Side-chain replacements in an antibody Fv against ribonuclease VapC

The target is ribonuclease VapC: MTRVCLDTSAYSNYRRGQPAVVDEIDRADWIGVPCVVLGEIWAGFMAGRRAERNVAELEEFLVDPVVEVLPIDREVARIYGEIVTDLRHKGRRLPTNDIWIAAAAARAGASVLTFDAHFLEVDRVGAHVLAP

The starting antibody Fv, numbered sequentially along each chain, is: VH: QVQLVQSGGGLVKPGGSLRLSCAASGFRIGRRRVSWIRQAPGKGLEWVSDIRGIRGVIEYADFVKGRLTISRDNVKNSMYLHMNSLRVEDTAVYYCARFHNIATVWGQGTLVTVSA VL: EIVMTQSPGTLSLSPGETATLSCRASQMLDDDYLAWYQQRRGQAPRLLIYGASDRSTDTPDRFRGSGSGTDFILTISRLEPEDFAVYYCQYDDGPAITFGQGTKLEIK

Folding the sequences together gives this model.
């Protein structure tokens, strides 16, 4: 059973039709979308010319039964703290939102599907890093 | 392996009917945008119709005018083009394609010839 | 309605040369929805370029997409015999999909 959480890069490339991520999403049995990722996607829509189309495409994606929006709850926050601590011990830094994404994926028992190699720094969660 | 395998087609007289089939493997056809695209002999590619996503929203090109009807069977993982009142200008190779803003997978094409 | 005009209609070149194919849109496009396809004789089209400039997995690096807005270019460097085919640009406008009329790249 393949369980993946998307980061913003994965969704953006999926929307563009990038073949590798499209195939990965088509094969997944469960897809998690952390609420932080939704925030980043929405912010990107406000910068673009086709906000109405982009919103409709996102809404169609979210109604898929295998897609679940992942909230930040107390358990995700605890895992966030563990990841921050582990990264600090390793002398590594990630953007704050990437740490929240990794925590949500770990909470959900899923790997992170991404184009960003930063996620390989996070030991607590698996990452499937796709090549552009 | 992601594939679209087409069947149907052939020679019909003007006013006739055909049903084209497109069977998907390696993905769930009911969760994707799948399209019919045609190419008249010696001409370019022309979008005909598609059916989209879980809700099965259907769109047609303006020239279709109800003569060509798309449908999908999620149990058989297949899409169909029901062609009625065919005209000579409908003569073309018909492709099915999985669309996600771009055609990521193409079927092999099916020739439809409409001639008296 | 968006109209995609490709030029030239036919381009005659020899292997080893560089081909430059143009696609012009009747209005501003979102680059994310612009693609290029190759169609060899007797075959279905195949995706070469998506998002105006990104190569598909199986696309050799001699294929390069560029341009934005209303003007898009496909450049094919160091032409190989298998590159002599028809090339289409395509745009997904949401409800409708539009193709250019094609550019035939033929051996001189």
């Amino acid at each position: 059973m393949t369980r993946v959480c998307l980061d913003t890069s994965a969704y953006s490339n999926y929307r563009r039709g990038q073949p590798a991520v499209v195939d990965e999403i088509d094969r997944a049995d469960w897809i998690g979308v952390p609420c932080v990722v939704l925030g980043e996607i929405w912010a990107g829509f406000m910068a673009g010319r086709r906000a109405e189309r982009n919103v409709a495409e996102l809404e169609e994606f979210l109604v898929d039964p295998v897609v679940e929006v992942l909230p930040i709850d107390r358990e995700v926050a605890r895992i966030y703290g563990e990841i921050v601590t582990d990264l600090r011990h390793k002398g590594r830094r990630l953007p704050t939102n990437d740490i929240w994404i990794a925590a949500a994926a770990a909470r959900a028992g899923a790997s992170v599907l991404t184009f960003d190699a930063h996620f390989l720094e996070v030991d607590r969660v698996g990452a499937h890093v796709l090549a552009p | 392996q992601v594939q679209l395998v087409q069947s149907g087609g052939g020679l019909v007289k003007p006013g006739g009917s055909l049903r084209l089939s497109c069977a998907a493997s390696g993905f769930r056809i009911g969760r994707r945008r799948v399209s019919w695209i045609r190419q008249a002999p010696g001409k370019g590619l022309e979008w005909v119709s598609d059916i989209r996503g879980i809700r099965g929203v259907i769109e047609y090109a303006d020239f279709v005018k109800g003569r060509l009807t798309i449908s999908r069977d999620n149990v058989k993982n297949s899409m169909y083009l029901h062609m009625n009142s065919l005209r000579v200008e409908d003569t073309a190779v018909y492709y099915c394609a999985r669309f996600h803003n771009i055609a990521t997978v193409w079927g092999q094409g099916t020739l439809v010839t409409v001639s008296a | 309605e968006i109209v995609m005009t490709q030029s030239p209609g036919t381009l005659s070149l020899s292997p080893g040369e560089t081909a430059t194919l143009s696609c012009r849109a009747s209005q501003m496009l979102d680059d994310d929805y612009l693609a290029w396809y190759q169609q060899r004789r007797g075959q279905a089209p195949r995706l070469l370029i998506y998002g105006a400039s990104d190569r598909s997995t199986d696309t050799p690096d001699r294929f390069r997409g560029s341009g934005s807005g209303t003007d898009f270019i496909l450049t094919i460097s160091r032409l190989e015999p298998e590159d002599f085919a028809v090339y289409y640009c395509q745009y997904d406008d949401g409800p409708a999909i539009t193709f250019g009329q094609g550019t035939k790249l033929e051996i001189k």

All structures and binding effects described here are computed, not measured.

In the first trial, heavy-chain R32Q is expected to improve binding. The arginine in CDR-H1 forms a salt bridge with target D26 and a hydrogen bond to target Y14. Glutamine gives up the charge and the packing against Y14, but hydrogen-bonds to both residues, so a shorter, neutral polar group may fit this spot better. Contacts also shift elsewhere, with heavy-chain N101 reaching target R50 and E57. This variant becomes the working design.

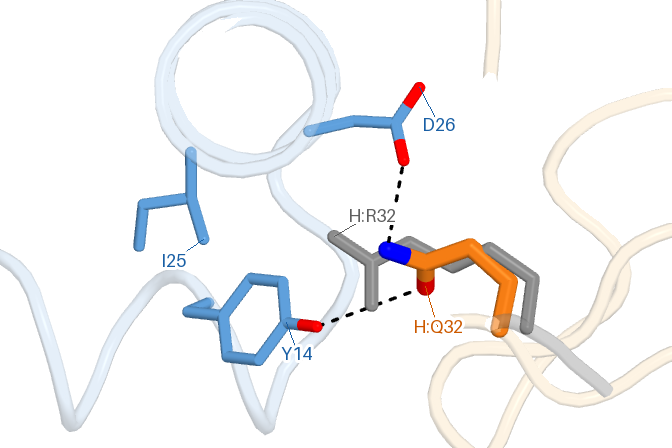
Heavy-chain R32Q beside target Y14, I25 and D26, with the old side chain gray, the new one orange and target residues blue. These views use one predicted model apiece and draw its polar contacts as dashes; the text goes by what most predictions agree on, which may be fewer bonds.

With heavy-chain R31K + light-chain S56N, the predicted grip on the target is looser than before. The lysine in CDR-H1 keeps arginine's salt bridge to target D64, and the asparagine in CDR-L2, like the serine, only grazes target P19. Heavy-chain I54 loses its packing against target P65, but these small differences do not clearly explain the result. Neither replacement is kept.

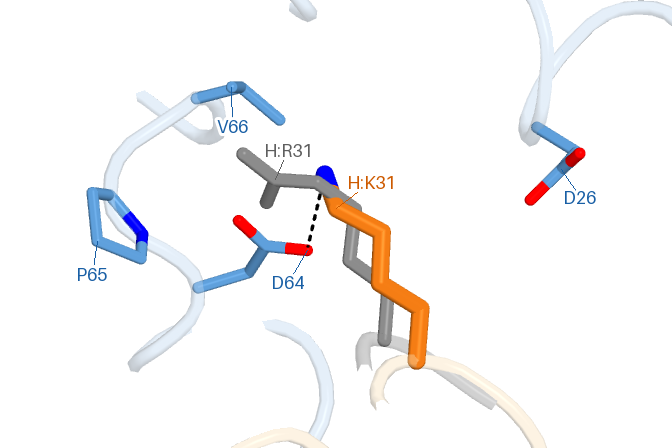
Heavy-chain R31K with target D26, D64, P65 and V66.

Here's what heavy-chain I102M does to this binder: it raises predicted affinity. Both side chains rest against target G17, but with methionine this CDR-H3 position adds a backbone-to-backbone hydrogen bond with target R16. Methionine is flexible and unbranched, which may let the loop settle closer. Heavy-chain H100 gains a hydrogen bond to the backbone of target Y14, while heavy-chain N101 trades its bonds to target R50 and E57 for packing against R16. I102M joins R32Q in the working design.

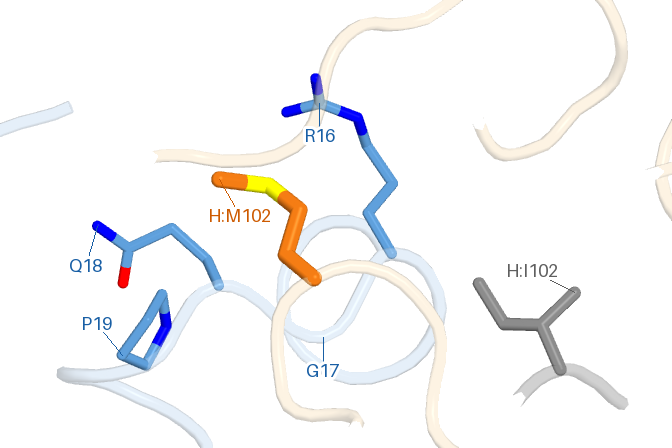
Heavy-chain I102M with target R16, G17, Q18 and P19, the old binder laid onto the new pose.

Heavy-chain H100M is expected to weaken binding. The CDR-H3 histidine lies against target Y14 and G17 and hydrogen-bonds to the Y14 backbone. Methionine packs against Y14 and V22 but cannot donate a side-chain hydrogen bond, suggesting that nonpolar contact alone is not enough here. Histidine stays.

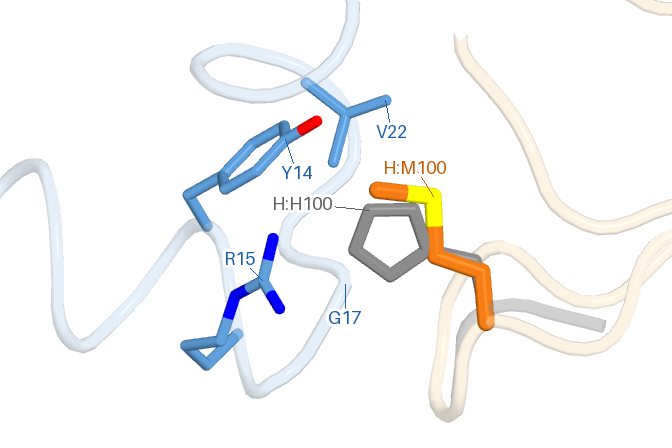
Heavy-chain H100M with target Y14, R15, G17 and V22.

For heavy-chain G26N + light-chain D92G, the modelled grip is far looser than before. The new asparagine in CDR-H1 merely brushes target D23 and R27, where glycine had no stable contact. In CDR-L3, light-chain D92 holds target R53 through a salt bridge and a backbone hydrogen bond, and glycine keeps neither. Light-chain D30 and D93 pair with R53 instead, apparently without compensating. Losing D92 is the likelier cause, though it is not tested alone, and the pair is dropped.

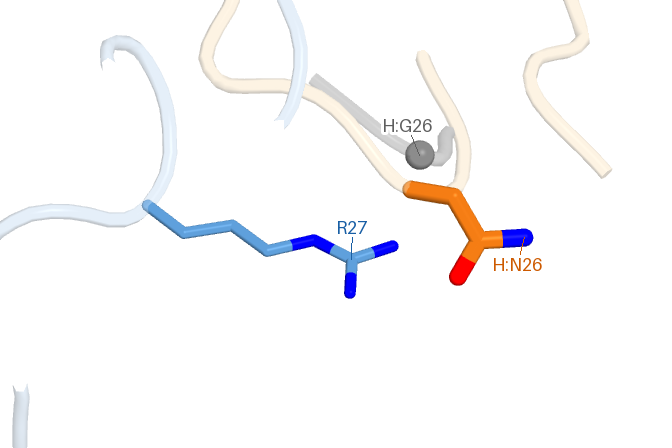
Heavy-chain G26N with target R27.

Here's what heavy-chain N101I + A103N does: it lowers predicted affinity. In CDR-H3, isoleucine loses asparagine's hydrogen bond to the backbone of target R15, although it still packs against R16 and forms a backbone bond with it. The small alanine fits against target G17 and V22 and shares a backbone hydrogen bond with G17, whereas its asparagine replacement makes only glancing contact. Heavy-chain H100 also lets go of target Y14. Either replacement could be unsettling the loop, and the working design is unchanged.

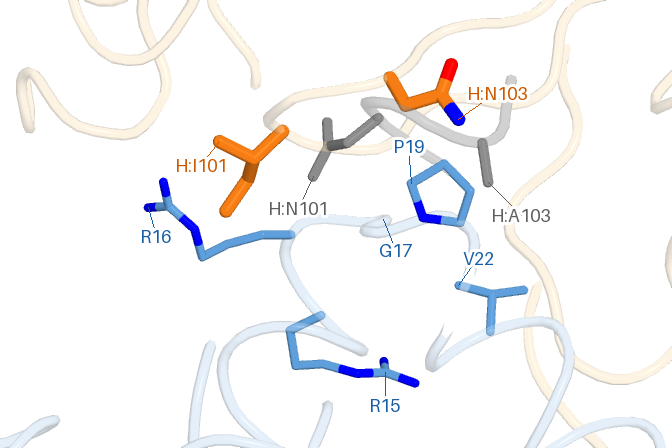
Heavy-chain N101I + A103N with target R15, R16, G17, P19 and V22.

Heavy-chain I54K is predicted to weaken binding. The CDR-H2 isoleucine packs against target D64 and P65. A lysine might seem a natural partner for the acidic D64, but it forms no salt bridge and retains only the P65 contact. Compact nonpolar packing appears more useful here than a nearby opposite charge, so isoleucine remains.

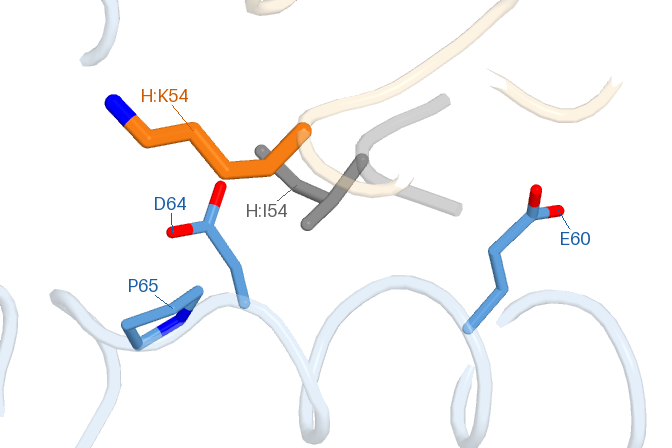
Heavy-chain I54K with target E60, D64 and P65.

The light-chain D32E variant's computed grip is about as tight as before. In the working design, this CDR-L1 aspartate has no lasting contact with the target, while the longer glutamate reaches target R15 and forms a salt bridge. An exposed charge pair can gain little over the same groups surrounded by water, which may be the case here. The replacement is not adopted.

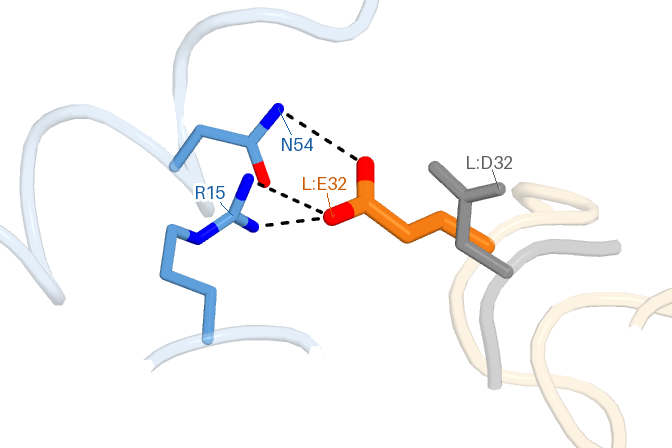
Light-chain D32E with target R15 and N54.

Here's what heavy-chain N101I + light-chain G94F does: it lowers modelled affinity. The phenylalanine in CDR-L3 packs against target R53, which glycine hardly reaches. The isoleucine again lacks the bond to the backbone of target R15, and heavy-chain H100 again loses target Y14. Heavy-chain M102 also shifts from target G17 to Q18. The recurring losses suggest that asparagine helps hold CDR-H3 in position. The pair is set aside.

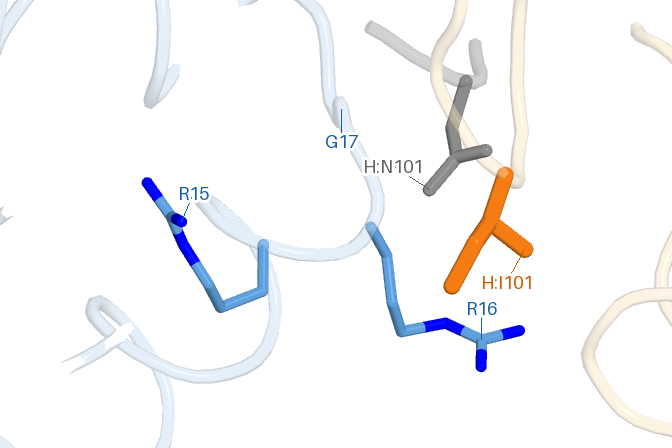
Heavy-chain N101I with target R15, R16 and G17.

Light-chain G94F alone is expected to leave binding roughly as is. The ring again lies against target R53. Heavy-chain R52 gains a salt bridge to target E60 and heavy-chain I54 packs against target V63, while light-chain Y33 loses a hydrogen bond to target E57. Since phenylalanine is tolerated, N101I is the probable cause of the previous trial's decline. The working design keeps its glycine.

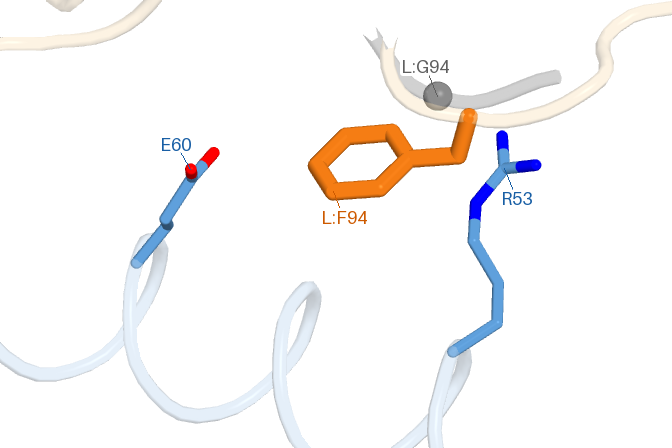
Light-chain G94F with target R53 and E60.

With light-chain L29N + D92L, the predicted grip is much looser than before. Position 29, in CDR-L1, only skims the target near R49 with either side chain. Leucine at position 92 loses the aspartate's salt bridge and backbone hydrogen bond to target R53. Neither glycine nor leucine preserves this contact, which points to a need for the negative charge, although each comes with another replacement. Neither L29N nor D92L is carried forward.

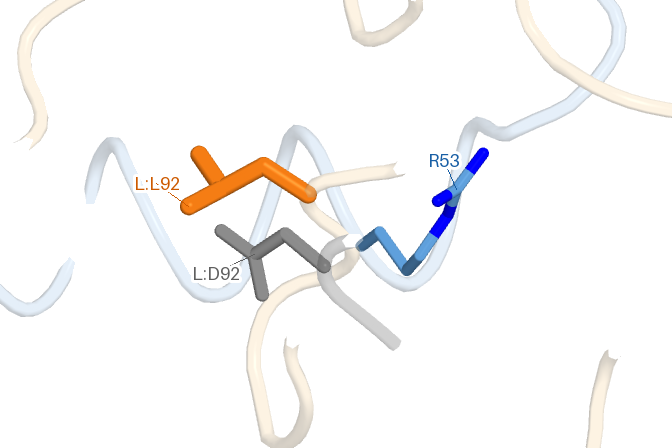
Light-chain D92L with target R53.

Here's what heavy-chain F27D + light-chain Y50R does: it sharply lowers predicted affinity. In CDR-H1, a phenylalanine that just reaches target D26 gives way to an aspartate pressed against that like charge. In the light-chain framework, tyrosine packs against and hydrogen-bonds to target R16, whereas arginine bonds to the R16 and G17 backbone and brings positive charge to an already basic patch. Heavy-chain N101 and M102 lose contacts with this stretch too. Either replacement could be costly, and both are discarded.

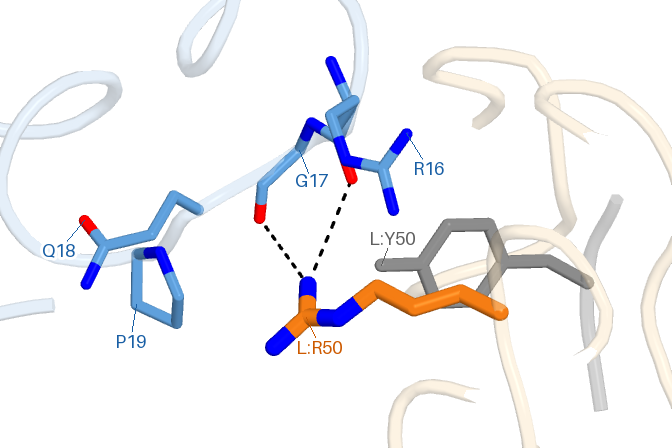
Light-chain Y50R with target R16, G17, Q18 and P19.

Heavy-chain A103L + light-chain T57S is expected to weaken binding greatly. Leucine keeps none of alanine's contacts with target G17 and V22, and heavy-chain M102 loses its backbone bond to target R16. The serine in CDR-L2 gives up only a faint contact with target P19. As with asparagine earlier, a larger residue at heavy-chain 103 seems not to fit, though neither is tested alone. Salt bridges gained by heavy-chain R98 and light-chain D32 do not offset the loss, and the working design stands.

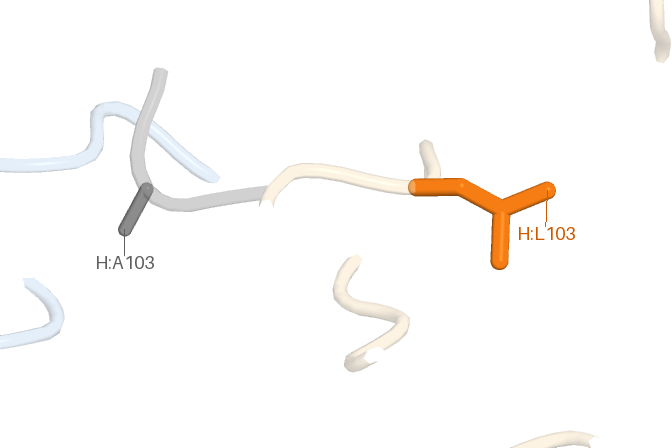
Heavy-chain A103L, the old binder laid onto the new pose, with no target residue close enough to draw.

The heavy-chain R98Y variant's modelled grip is looser than before. At this position at the base of CDR-H3, arginine and tyrosine alike make only marginal contact with target V22, so the contacts do not account for the outcome. Arginine is retained.

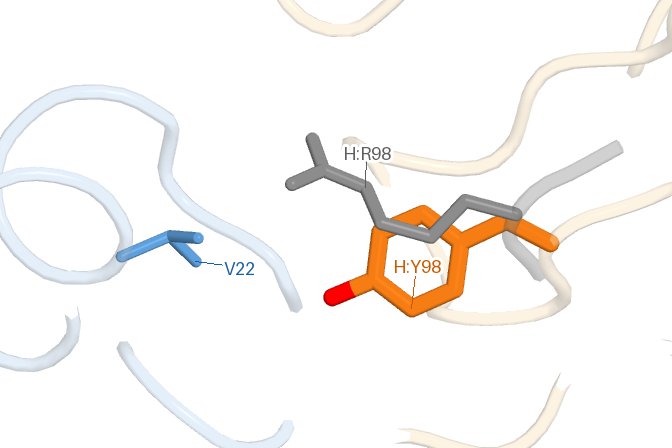
Heavy-chain R98Y with target V22.

Here's what heavy-chain G53P + light-chain G94F does: it raises predicted affinity. In CDR-H2, proline packs against target E60, which glycine scarcely reaches, and neighbouring heavy-chain R52 now packs against E60 too. The contacts gained with G94F alone return: phenylalanine on target R53, heavy-chain I54 on target V63, and the salt bridge from R52 to E60. Because G94F alone makes little difference, proline probably supplies the gain, perhaps by stiffening the loop, though it may need the phenylalanine as well. Both enter the working design.

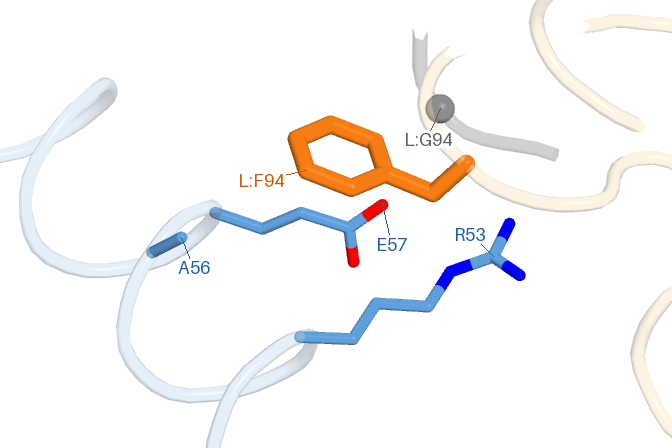
Light-chain G94F with target R53, A56 and E57.

The best design overall carries heavy-chain R32Q + G53P + I102M and light-chain G94F. It has a confidently modelled interface and is predicted to bind far better than the starting antibody.

Its sequence is: VH: QVQLVQSGGGLVKPGGSLRLSCAASGFRIGRQRVSWIRQAPGKGLEWVSDIRPIRGVIEYADFVKGRLTISRDNVKNSMYLHMNSLRVEDTAVYYCARFHNMATVWGQGTLVTVSA VL: EIVMTQSPGTLSLSPGETATLSCRASQMLDDDYLAWYQQRRGQAPRLLIYGASDRSTDTPDRFRGSGSGTDFILTISRLEPEDFAVYYCQYDDFPAITFGQGTKLEIK

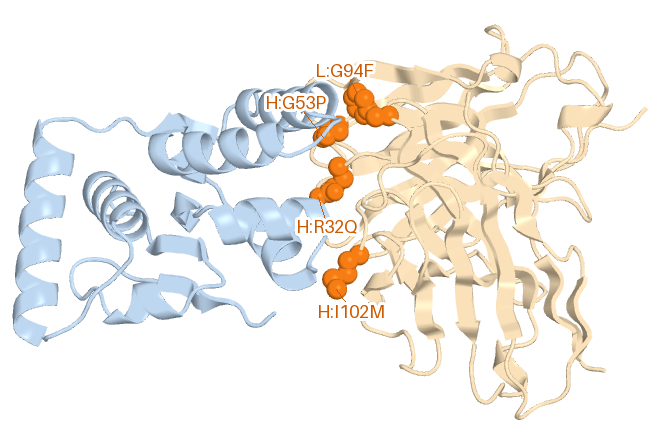
The final complex, with the target pale blue, the binder pale orange and side chains that differ from the start as orange spheres.

The predictions favor a close fit between CDR-H3 and target Y14 through P19, where a helix runs into a short loop and offers backbone groups for hydrogen bonding. That fit is best served by hydrogen-bonding side chains at heavy-chain 100 and 101, flexible methionine at 102 and small alanine at 103. Target R53 appears to want an acidic partner at light-chain 92, and it accommodates an aromatic ring at light-chain 94.

Along target E60, V63 and D64, the predictions favor proline and isoleucine at heavy-chain 53 and 54 for packing, with arginines at heavy-chain 52 and 31 pairing with the acids. Near target D26, glutamine is preferred to arginine at heavy-chain 32, although it is not among the final model's main contacts. Heavy-chain R98 and light-chain Y50 also seem worth keeping.

The changes to avoid, on these predictions, are enlarging heavy-chain 103, making heavy-chain 100 or 101 nonpolar, putting lysine at heavy-chain 54, removing the acid at light-chain 92 and probably placing like charges beside target D26 or R16. An extra salt bridge alone is no assurance of tighter predicted binding.